# Changing an antibody Fv against Vibrio ZapA

The target is the cell division protein ZapA from Vibrio.

Target sequence: MSSQAVEVEILGKLTRVNCPAGQEEALLQAAKRLNDRLKDMTDKTKVTNEVHLLTIAALNCCYDLEARDSSTQQQQELHEQLNERMEKLSASLDDALSKVQPGKPSALS

The site combines strands (S3 to E9, K13, L14 and R16), the loop residue G12, and a helical surface running from E24 to K39. The binder is an antibody Fv.

Starting design: VH: EVQLVESGGGLVQPGGSLRLSCAASGFDFDISTMHWVRQAPGKGLEWVGLILTYSGTAIYDPKFQDRATISADNSKNTAYLQMNSLRAEDTAVYYCARSKGSALHYWGQGTLVTVSS VL: DIQMTQSPSSLSASVGDRVTITCRASRDINGFLNWYQQKPGKAPKVLIYYTDNLAEGVPSRFSGSGSGTDYTLTISSLQPEDFATYYCLQHDGETETFGQGTKVEIK

Backbone model:
Amino acid sequence: MSSQAVEVEILGKLTRVNCPAGQEEALLQAAKRLNDRLKDMTDKTKVTNEVHLLTIAALNCCYDLEARDSSTQQQQELHEQLNERMEKLSASLDDALSKVQPGKPSALS
Amino acid sequence: EVQLVESGGGLVQPGGSLRLSCAASGFDFDISTMHWVRQAPGKGLEWVGLILTYSGTAIYDPKFQDRATISADNSKNTAYLQMNSLRAEDTAVYYCARSKGSALHYWGQGTLVTVSS
Amino acid sequence: DIQMTQSPSSLSASVGDRVTITCRASRDINGFLNWYQQKPGKAPKVLIYYTDNLAEGVPSRFSGSGSGTDYTLTISSLQPEDFATYYCLQHDGETETFGQGTKVEIK
């Protein structure tokens, strides 16, 4: 797939961004999310300096990514802990079953 | 699918005004760049201007700057072209177009404005 | 304000001919030039964007080239459906500018 310069609106100006073919709609949606954040910040703080607004928005996005990565990592650790507990329980059950009368298992018959 | 439908053309007297509509569907209008392009009978294409629908910022060819207004109503998915002080040379088919990527991929069928006494 | 000079204004050609249309900008437009085809009574249709990228569904006999101020549309083997008027459009500046068009007619 070739890429092309795609025009999107950021802070009331056309901005050109290289984009793989077929990804234009996703880029437009990303630009919408950025513009929404910038508008909300401008409405709440009345800050109009573009470099300042973009810097804060970028830091907020990176902060959100850090929070997402930590949550995913915590979910993986919980999964691993649960798997360890299940393995221990399975081993305990096997041990208990091996102490039952050998000649009386439900006979796989 | 993307659809653009212009309306509001017709006969107008010199010195009068036009207000054209471009009703849009099939895409997110409020994050779009919408253009107006016109073509006088037997003549070439002429770019009038564009609007960035998120902010409402419009950009015009300087030839039209002092008598044209491009606007959008995002609640109606509609772009508008208002022109005042019309002259005979404003007789043209007026097209709206939506850019995608870096080109005008989607065009309406156009609406004819005739300026005649 | 960027001026576009398109040439020729018209040409006559036969099916199978190689056709070349040029646009010259009044300043470097950094490859931000598109080509459009318009048939009588129809809206224009994009053929090529950003100098040399073929739009979806456009036959490979169409190609674009150029840089700086000089750009070219080529039809390698003209077909009956290619009789139309062709326009370049620059979009490097804040405003956009069409060339005056090239009408391609059957000889």

Binder residues are labelled VH or VL, and unlabelled residues belong to the target. Numbering is sequential along each chain. Every structure here is a computed model, and every binding outcome is a prediction rather than a measurement. The starting design is the current lead at the outset.

## VH G101L and VL H91N

Q: VH G101 pairs its backbone with that of E7, while VL H91 hydrogen-bonds to E7 and R16. Determine whether predicted binding rises after VH G101L and VL H91N.

A: No, predicted binding falls. The mutant has no reliable modelled position on the target. Leucine may crowd the backbone pairing, or the shorter asparagine may miss its partners.

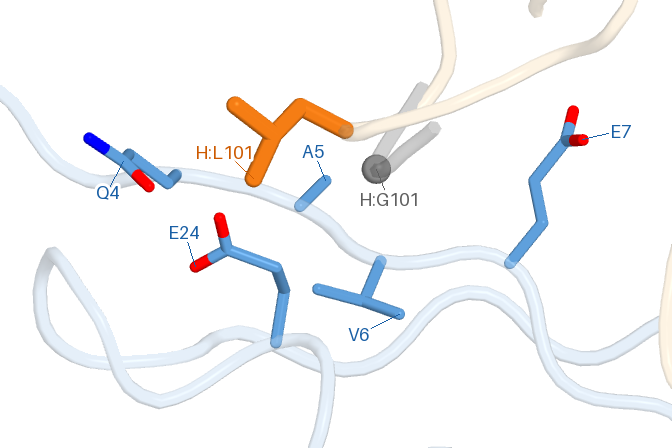
VH G101L near Q4, A5, V6, E7 and E24, with the old side chain gray, the new one orange and target residues blue. The close-ups each come from a single predicted structure, whose polar contacts are dashed; a bond that most other predictions lack is treated as absent in the text.

## VH Y54L and VH S55D

Q: VH Y54 rests against N35 and hydrogen-bonds to E9, N35 and D36. VH S55 also bonds to E9. Is the VH Y54L, VH S55D mutant predicted to bind worse than the current lead?

A: Yes, far worse in the prediction, with no dependable placement. Leucine lacks the ring and hydroxyl, and aspartate would bring negative charge toward E9. Either could be responsible.

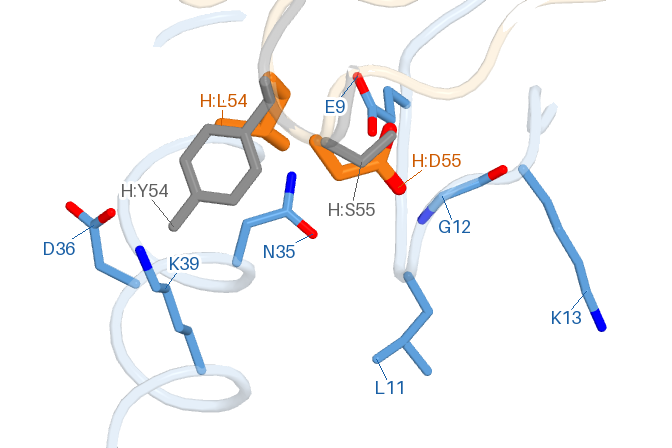
VH Y54L and VH S55D, laid onto the earlier design's pose, near E9, N35 and D36.

## VH L52I

Q: VH L52 lies against E9, K13 and L14. Could VH L52I weaken the modelled interaction?

A: Yes, it is expected to weaken it greatly, and the model finds no convincing complex. Isoleucine is just as hydrophobic but branches nearer the backbone, so shape probably matters here.

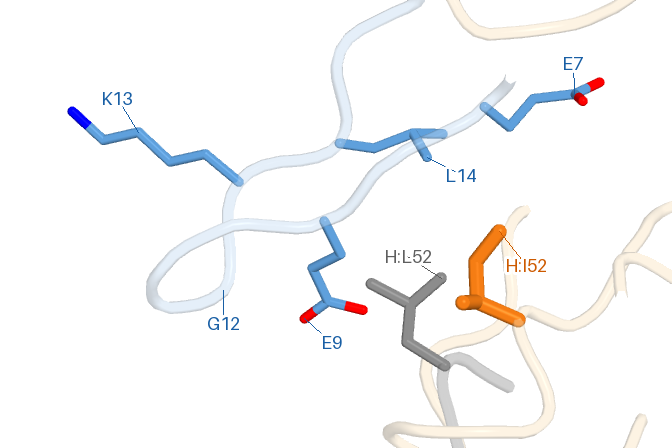
VH L52I near E9, K13 and L14.

## VL F32W and VL N53R

Q: VL F32 contacts A5 and R16, while VL N53 has no consistent partner. Is the VL F32W, VL N53R mutant predicted to bind more strongly?

A: Yes, it is predicted to bind more strongly and becomes the current lead. Tryptophan keeps the same partners, arginine hydrogen-bonds to the S3 backbone, and framework residue VL Y49 now bonds to Q4. The broader ring, the longer reach of arginine, or both may help.

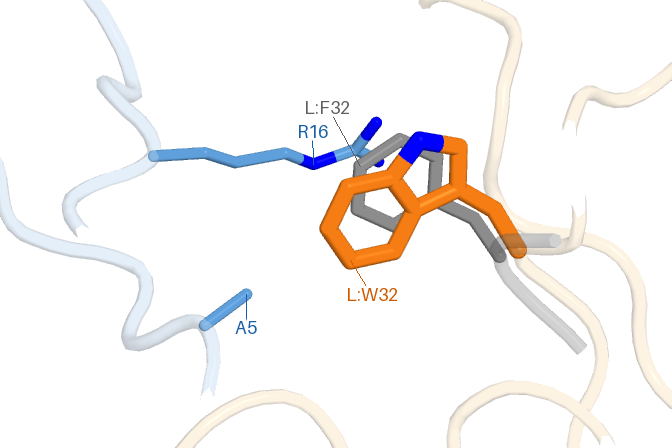
VL F32W near A5 and R16.

## VH S99T

Q: VH S99 only grazes E7. Is the VH S99T mutant a stronger binder in the model?

A: Yes, it is modelled as stronger, and the change is kept. Threonine still only grazes E7, and the salt bridge from VL D92 to R16 disappears, so contacts do not explain the gain. The added methyl may steady CDR-H3.

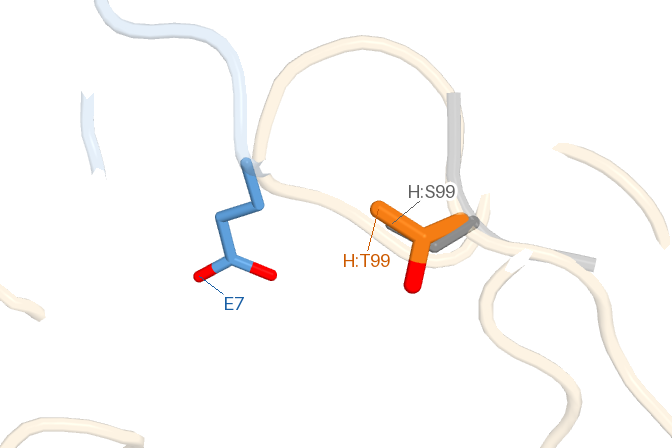
VH S99T near E7.

## VH Y54L and VH T99S

Q: VH Y54 hydrogen-bonds to E9, N35 and D36 and leans on the latter two. VH T99 brushes E7. Determine whether predicted binding rises after VH Y54L and VH T99S.

A: No, predicted binding falls steeply, with no trustworthy pose. Undoing the threonine presumably costs something, but earlier designs docked with that serine, making the lost tyrosine the likelier main cause.

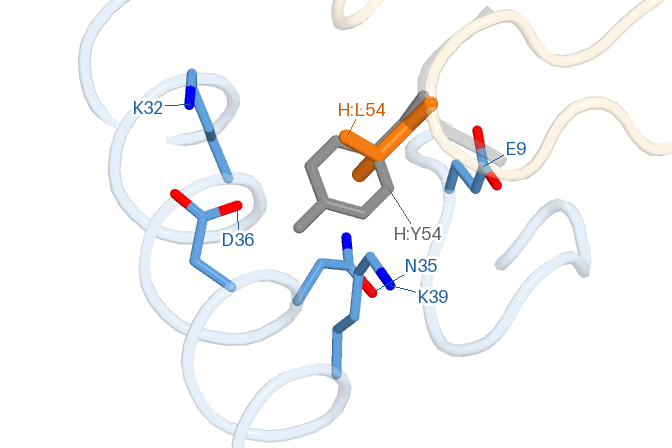
VH Y54L near E9, N35 and D36.

## VH G101Y and VL D92Y

Q: The VH G101 backbone bonds to E7 and E24, and VL D92 scarcely meets R16. Is the VH G101Y, VL D92Y mutant expected to bind worse than the current lead?

A: Yes, it is predicted to be worse. VH Y101 keeps the backbone bonds and contacts Q4 and E24, while the VL Y92 backbone bonds to R16. However, VH S102 shifts from E7 to A5, and VL H91 loses its side-chain bond to R16. The added bulk may displace useful neighbours.

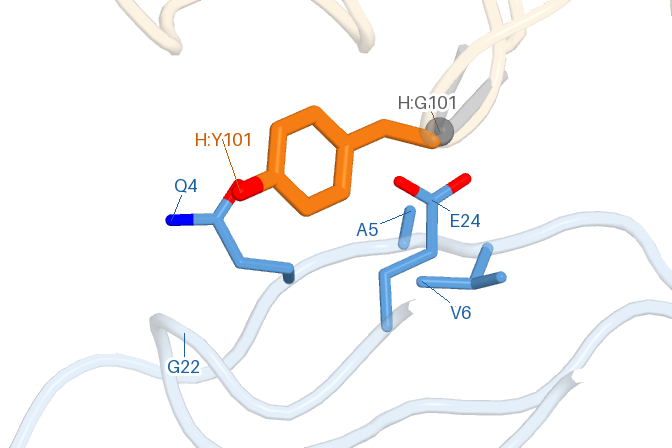
VH G101Y near Q4, A5 and E24.

## VH T33L and VH S102T

Q: VH T33 just reaches L14, and VH S102 sits against E7. Could VH T33L with VH S102T weaken the modelled interaction?

A: Unlikely; the pair is predicted to strengthen it, giving a new current lead. Leucine contacts E7 and L14, threonine contacts A5 as well as E7, and VH D28 gains a salt bridge to K32. Extra nonpolar surface plausibly fills space over the strands, though this mutant cannot apportion the credit.

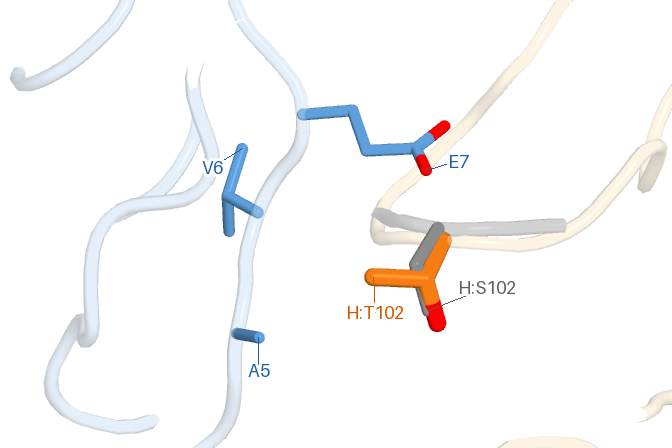
VH S102T near A5, V6 and E7.

## VH S55N

Q: VH S55 hydrogen-bonds to E9 through both backbone and side chain. Is the VH S55N mutant predicted to bind more strongly?

A: No, it is predicted to bind much more weakly, and its placement is uncertain. Asparagine is uncharged, so repulsion is no explanation. A small hydroxyl probably fits beside E9 where an amide, or the earlier carboxylate, does not.

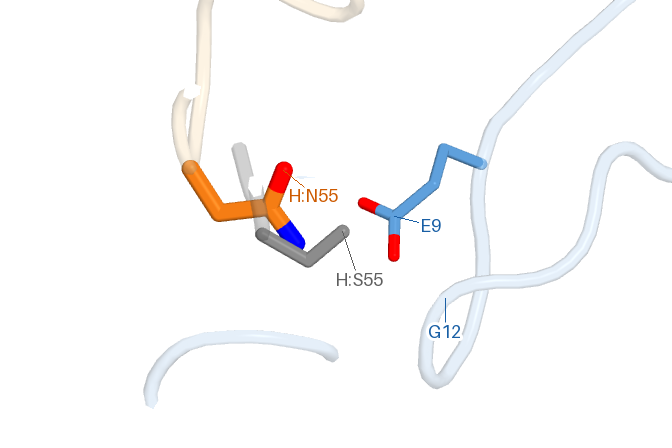
VH S55N near E9 and G12.

## VH L52P and VH T53V

Q: VH L52 spans E9, K13 and L14, while VH T53 skims E9. Is the VH L52P, VH T53V mutant a stronger binder in the model?

A: No, it is modelled as far weaker. Proline reaches only E9, valine has no lasting contact, and VH Y54 loses its backbone bond to E9. Together the changes may reshape CDR-H2 while leaving K13 and L14 uncovered.

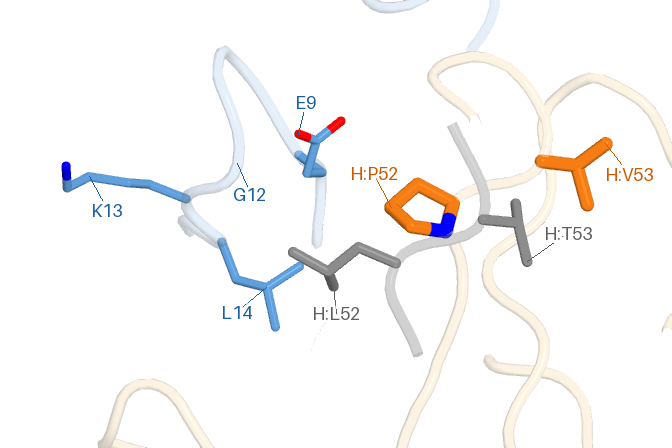
VH L52P and VH T53V near E9, K13 and L14.

## VH T102S

Q: VH T102 touches A5 and E7. Determine whether predicted binding rises after VH T102S.

A: No, predicted binding stays about flat, so the current lead keeps threonine. Serine holds on to E7 but gives up A5. The methyl seems dispensable, which suggests that VH T33L supplied most of the earlier paired gain.

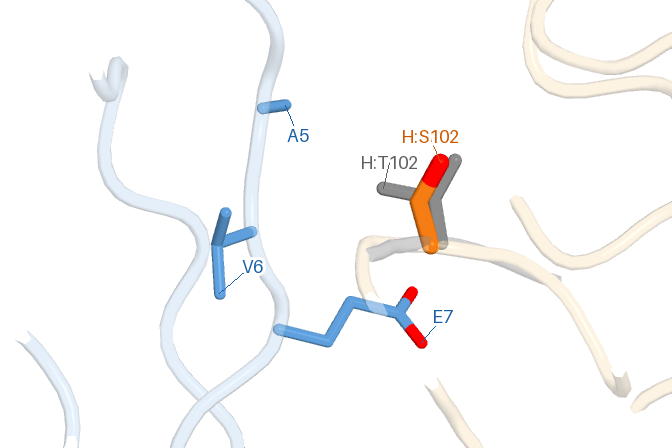
VH T102S near A5, V6 and E7.

## VH Y54F and VH R98N

Q: VH Y54 both contacts and hydrogen-bonds to E9, N35 and D36, while VH R98 grazes L28. Is the VH Y54F, VH R98N mutant predicted to bind worse than the current lead?

A: Yes, worse in the model. Phenylalanine keeps the backbone bond to E9 and lies against N35, D36 and K39, but makes no hydrogen bonds to the helix. Asparagine finds no regular partner. The ring may preserve the pose while the missing hydroxyl costs binding, although VH R98N could contribute.

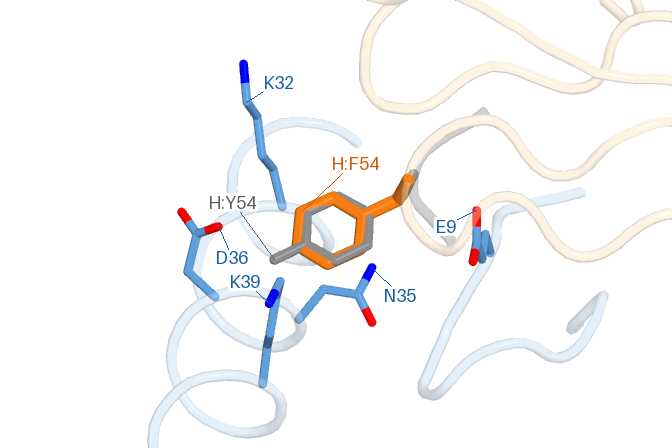
VH Y54F near E9, N35, D36 and K39.

## VH I31P and VH T99D

Q: VH I31 rests on K32, and VH T99 lightly touches E7. Could VH I31P with VH T99D weaken the modelled interaction?

A: Yes, a large weakening is predicted. Proline contacts L28 and K32, aspartate sits close to the like-charged E7, and the salt bridge from VH D28 to K32 is lost. Charge repulsion, a distorted CDR-H1, or both may be at work.

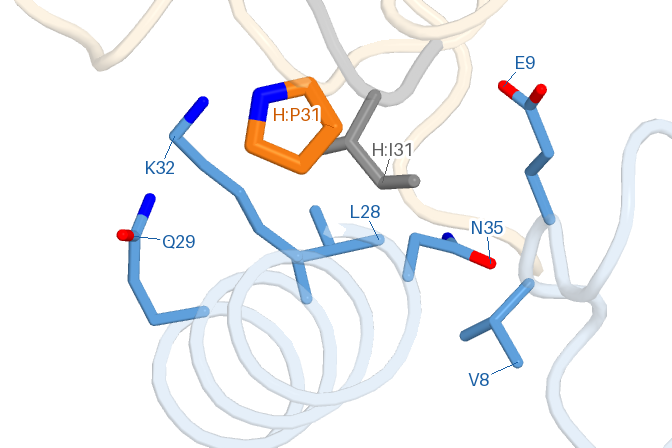
VH I31P near L28, Q29 and K32.

## VH L52V and VL W32F

Q: VH L52 covers E9, K13 and L14, and VL W32 covers A5 and R16. Is the VH L52V, VL W32F mutant predicted to bind more strongly?

A: No, it is predicted to bind far more weakly. Valine retains only E9, phenylalanine only R16, and VH Y54 loses bonds to E9 and N35. Both smaller side chains may leave gaps, and valine shares isoleucine's early branching.

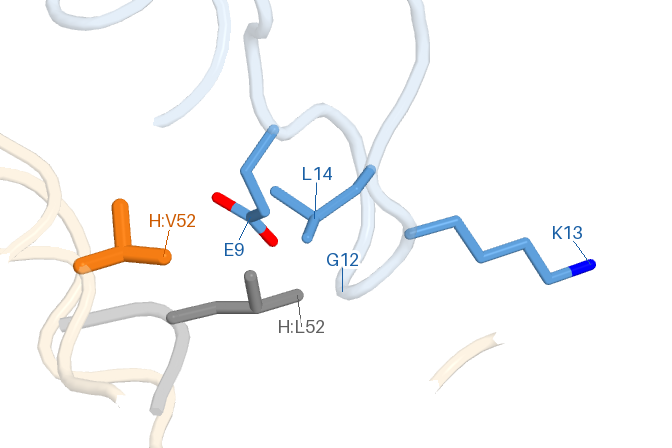
VH L52V near E9, K13 and L14.

## VH Y54S and VH T102S

Q: VH Y54 links E9 to N35 and D36, while VH T102 meets A5 and E7. Is the VH Y54S, VH T102S mutant a stronger binder in the model?

A: No, it is modelled as much weaker, with no reliable pose. VH T102S alone made little difference, which points to VH Y54S. A hydroxyl probably needs the ring to carry it to the helix.

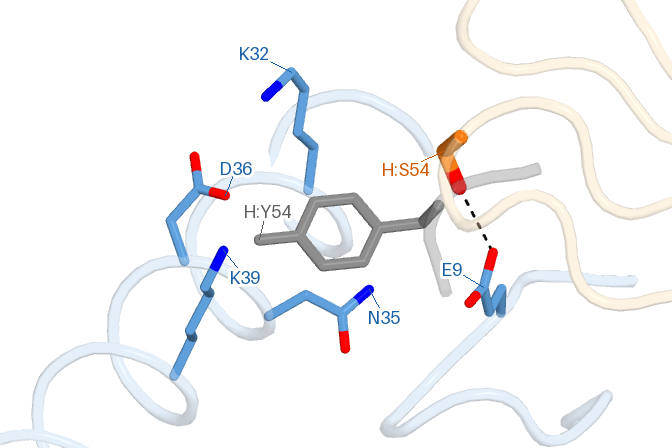
VH Y54S near E9, N35 and D36.

## VH L52H and VL W32D

Q: VH L52 nestles against E9, K13 and L14, and VL W32 against A5 and R16. Determine whether predicted binding rises after VH L52H and VL W32D.

A: No, predicted binding falls sharply, and no credible complex emerges. Histidine's flat, polar ring may fit poorly. Aspartate could in principle pair with R16, but it gives up the broad aromatic surface.

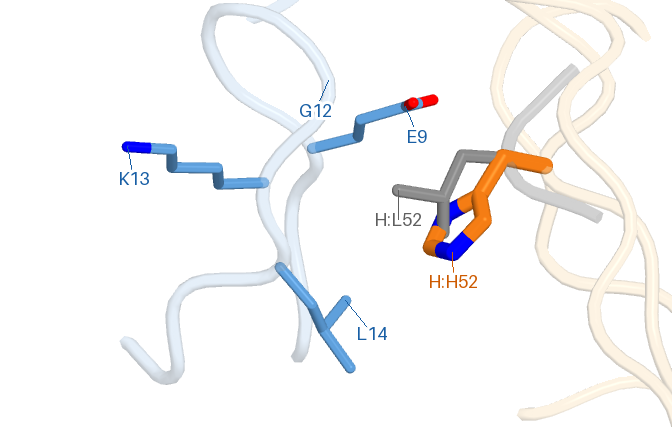
VH L52H near E9, K13 and L14.

## The best design and what ZapA wants

The best design carries VH T33L, VH S99T, VH S102T, VL F32W and VL N53R. It is predicted to bind far better than the start, with a confidently modelled interface.

Final design: VH: EVQLVESGGGLVQPGGSLRLSCAASGFDFDISLMHWVRQAPGKGLEWVGLILTYSGTAIYDPKFQDRATISADNSKNTAYLQMNSLRAEDTAVYYCARTKGTALHYWGQGTLVTVSS VL: DIQMTQSPSSLSASVGDRVTITCRASRDINGWLNWYQQKPGKAPKVLIYYTDRLAEGVPSRFSGSGSGTDYTLTISSLQPEDFATYYCLQHDGETETFGQGTKVEIK

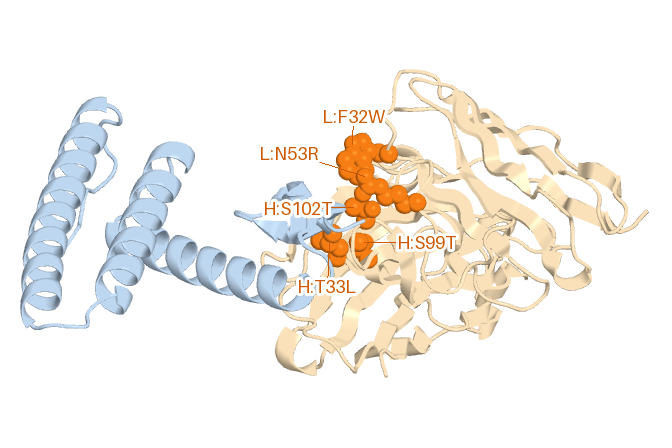
The whole final complex, with the target pale blue, the binder pale orange and side chains that differ from the start as orange spheres.

The predictions favor keeping the CDR-H2 contacts intact: leucine at VH 52 against E9, K13 and L14, tyrosine at VH 54 reaching N35 and D36, and a small serine at VH 55 bonding to E9. Every mutant altering one of these is predicted to bind worse.

Along the strands, the models favor leucine at VH 33 over E7 and L14, and a large aromatic at VL 32 over A5 and R16. Threonine is preferred at VH 99, while serine and threonine serve about equally at VH 102. VH G101 and VL H91 supply hydrogen bonds to E7, and the acidic VH D28 and VH D30 pair with K32. VL R53 arrives in an improved mutant but makes no consistent contact in the final model.

The predictions argue against early branching at VH 52 and against enlarging VH 55. With less certainty, because these changes come in pairs, they also disfavor bulk at VH 101, proline at VH 31 or VH 52, and new acidic side chains beside E7 or E9.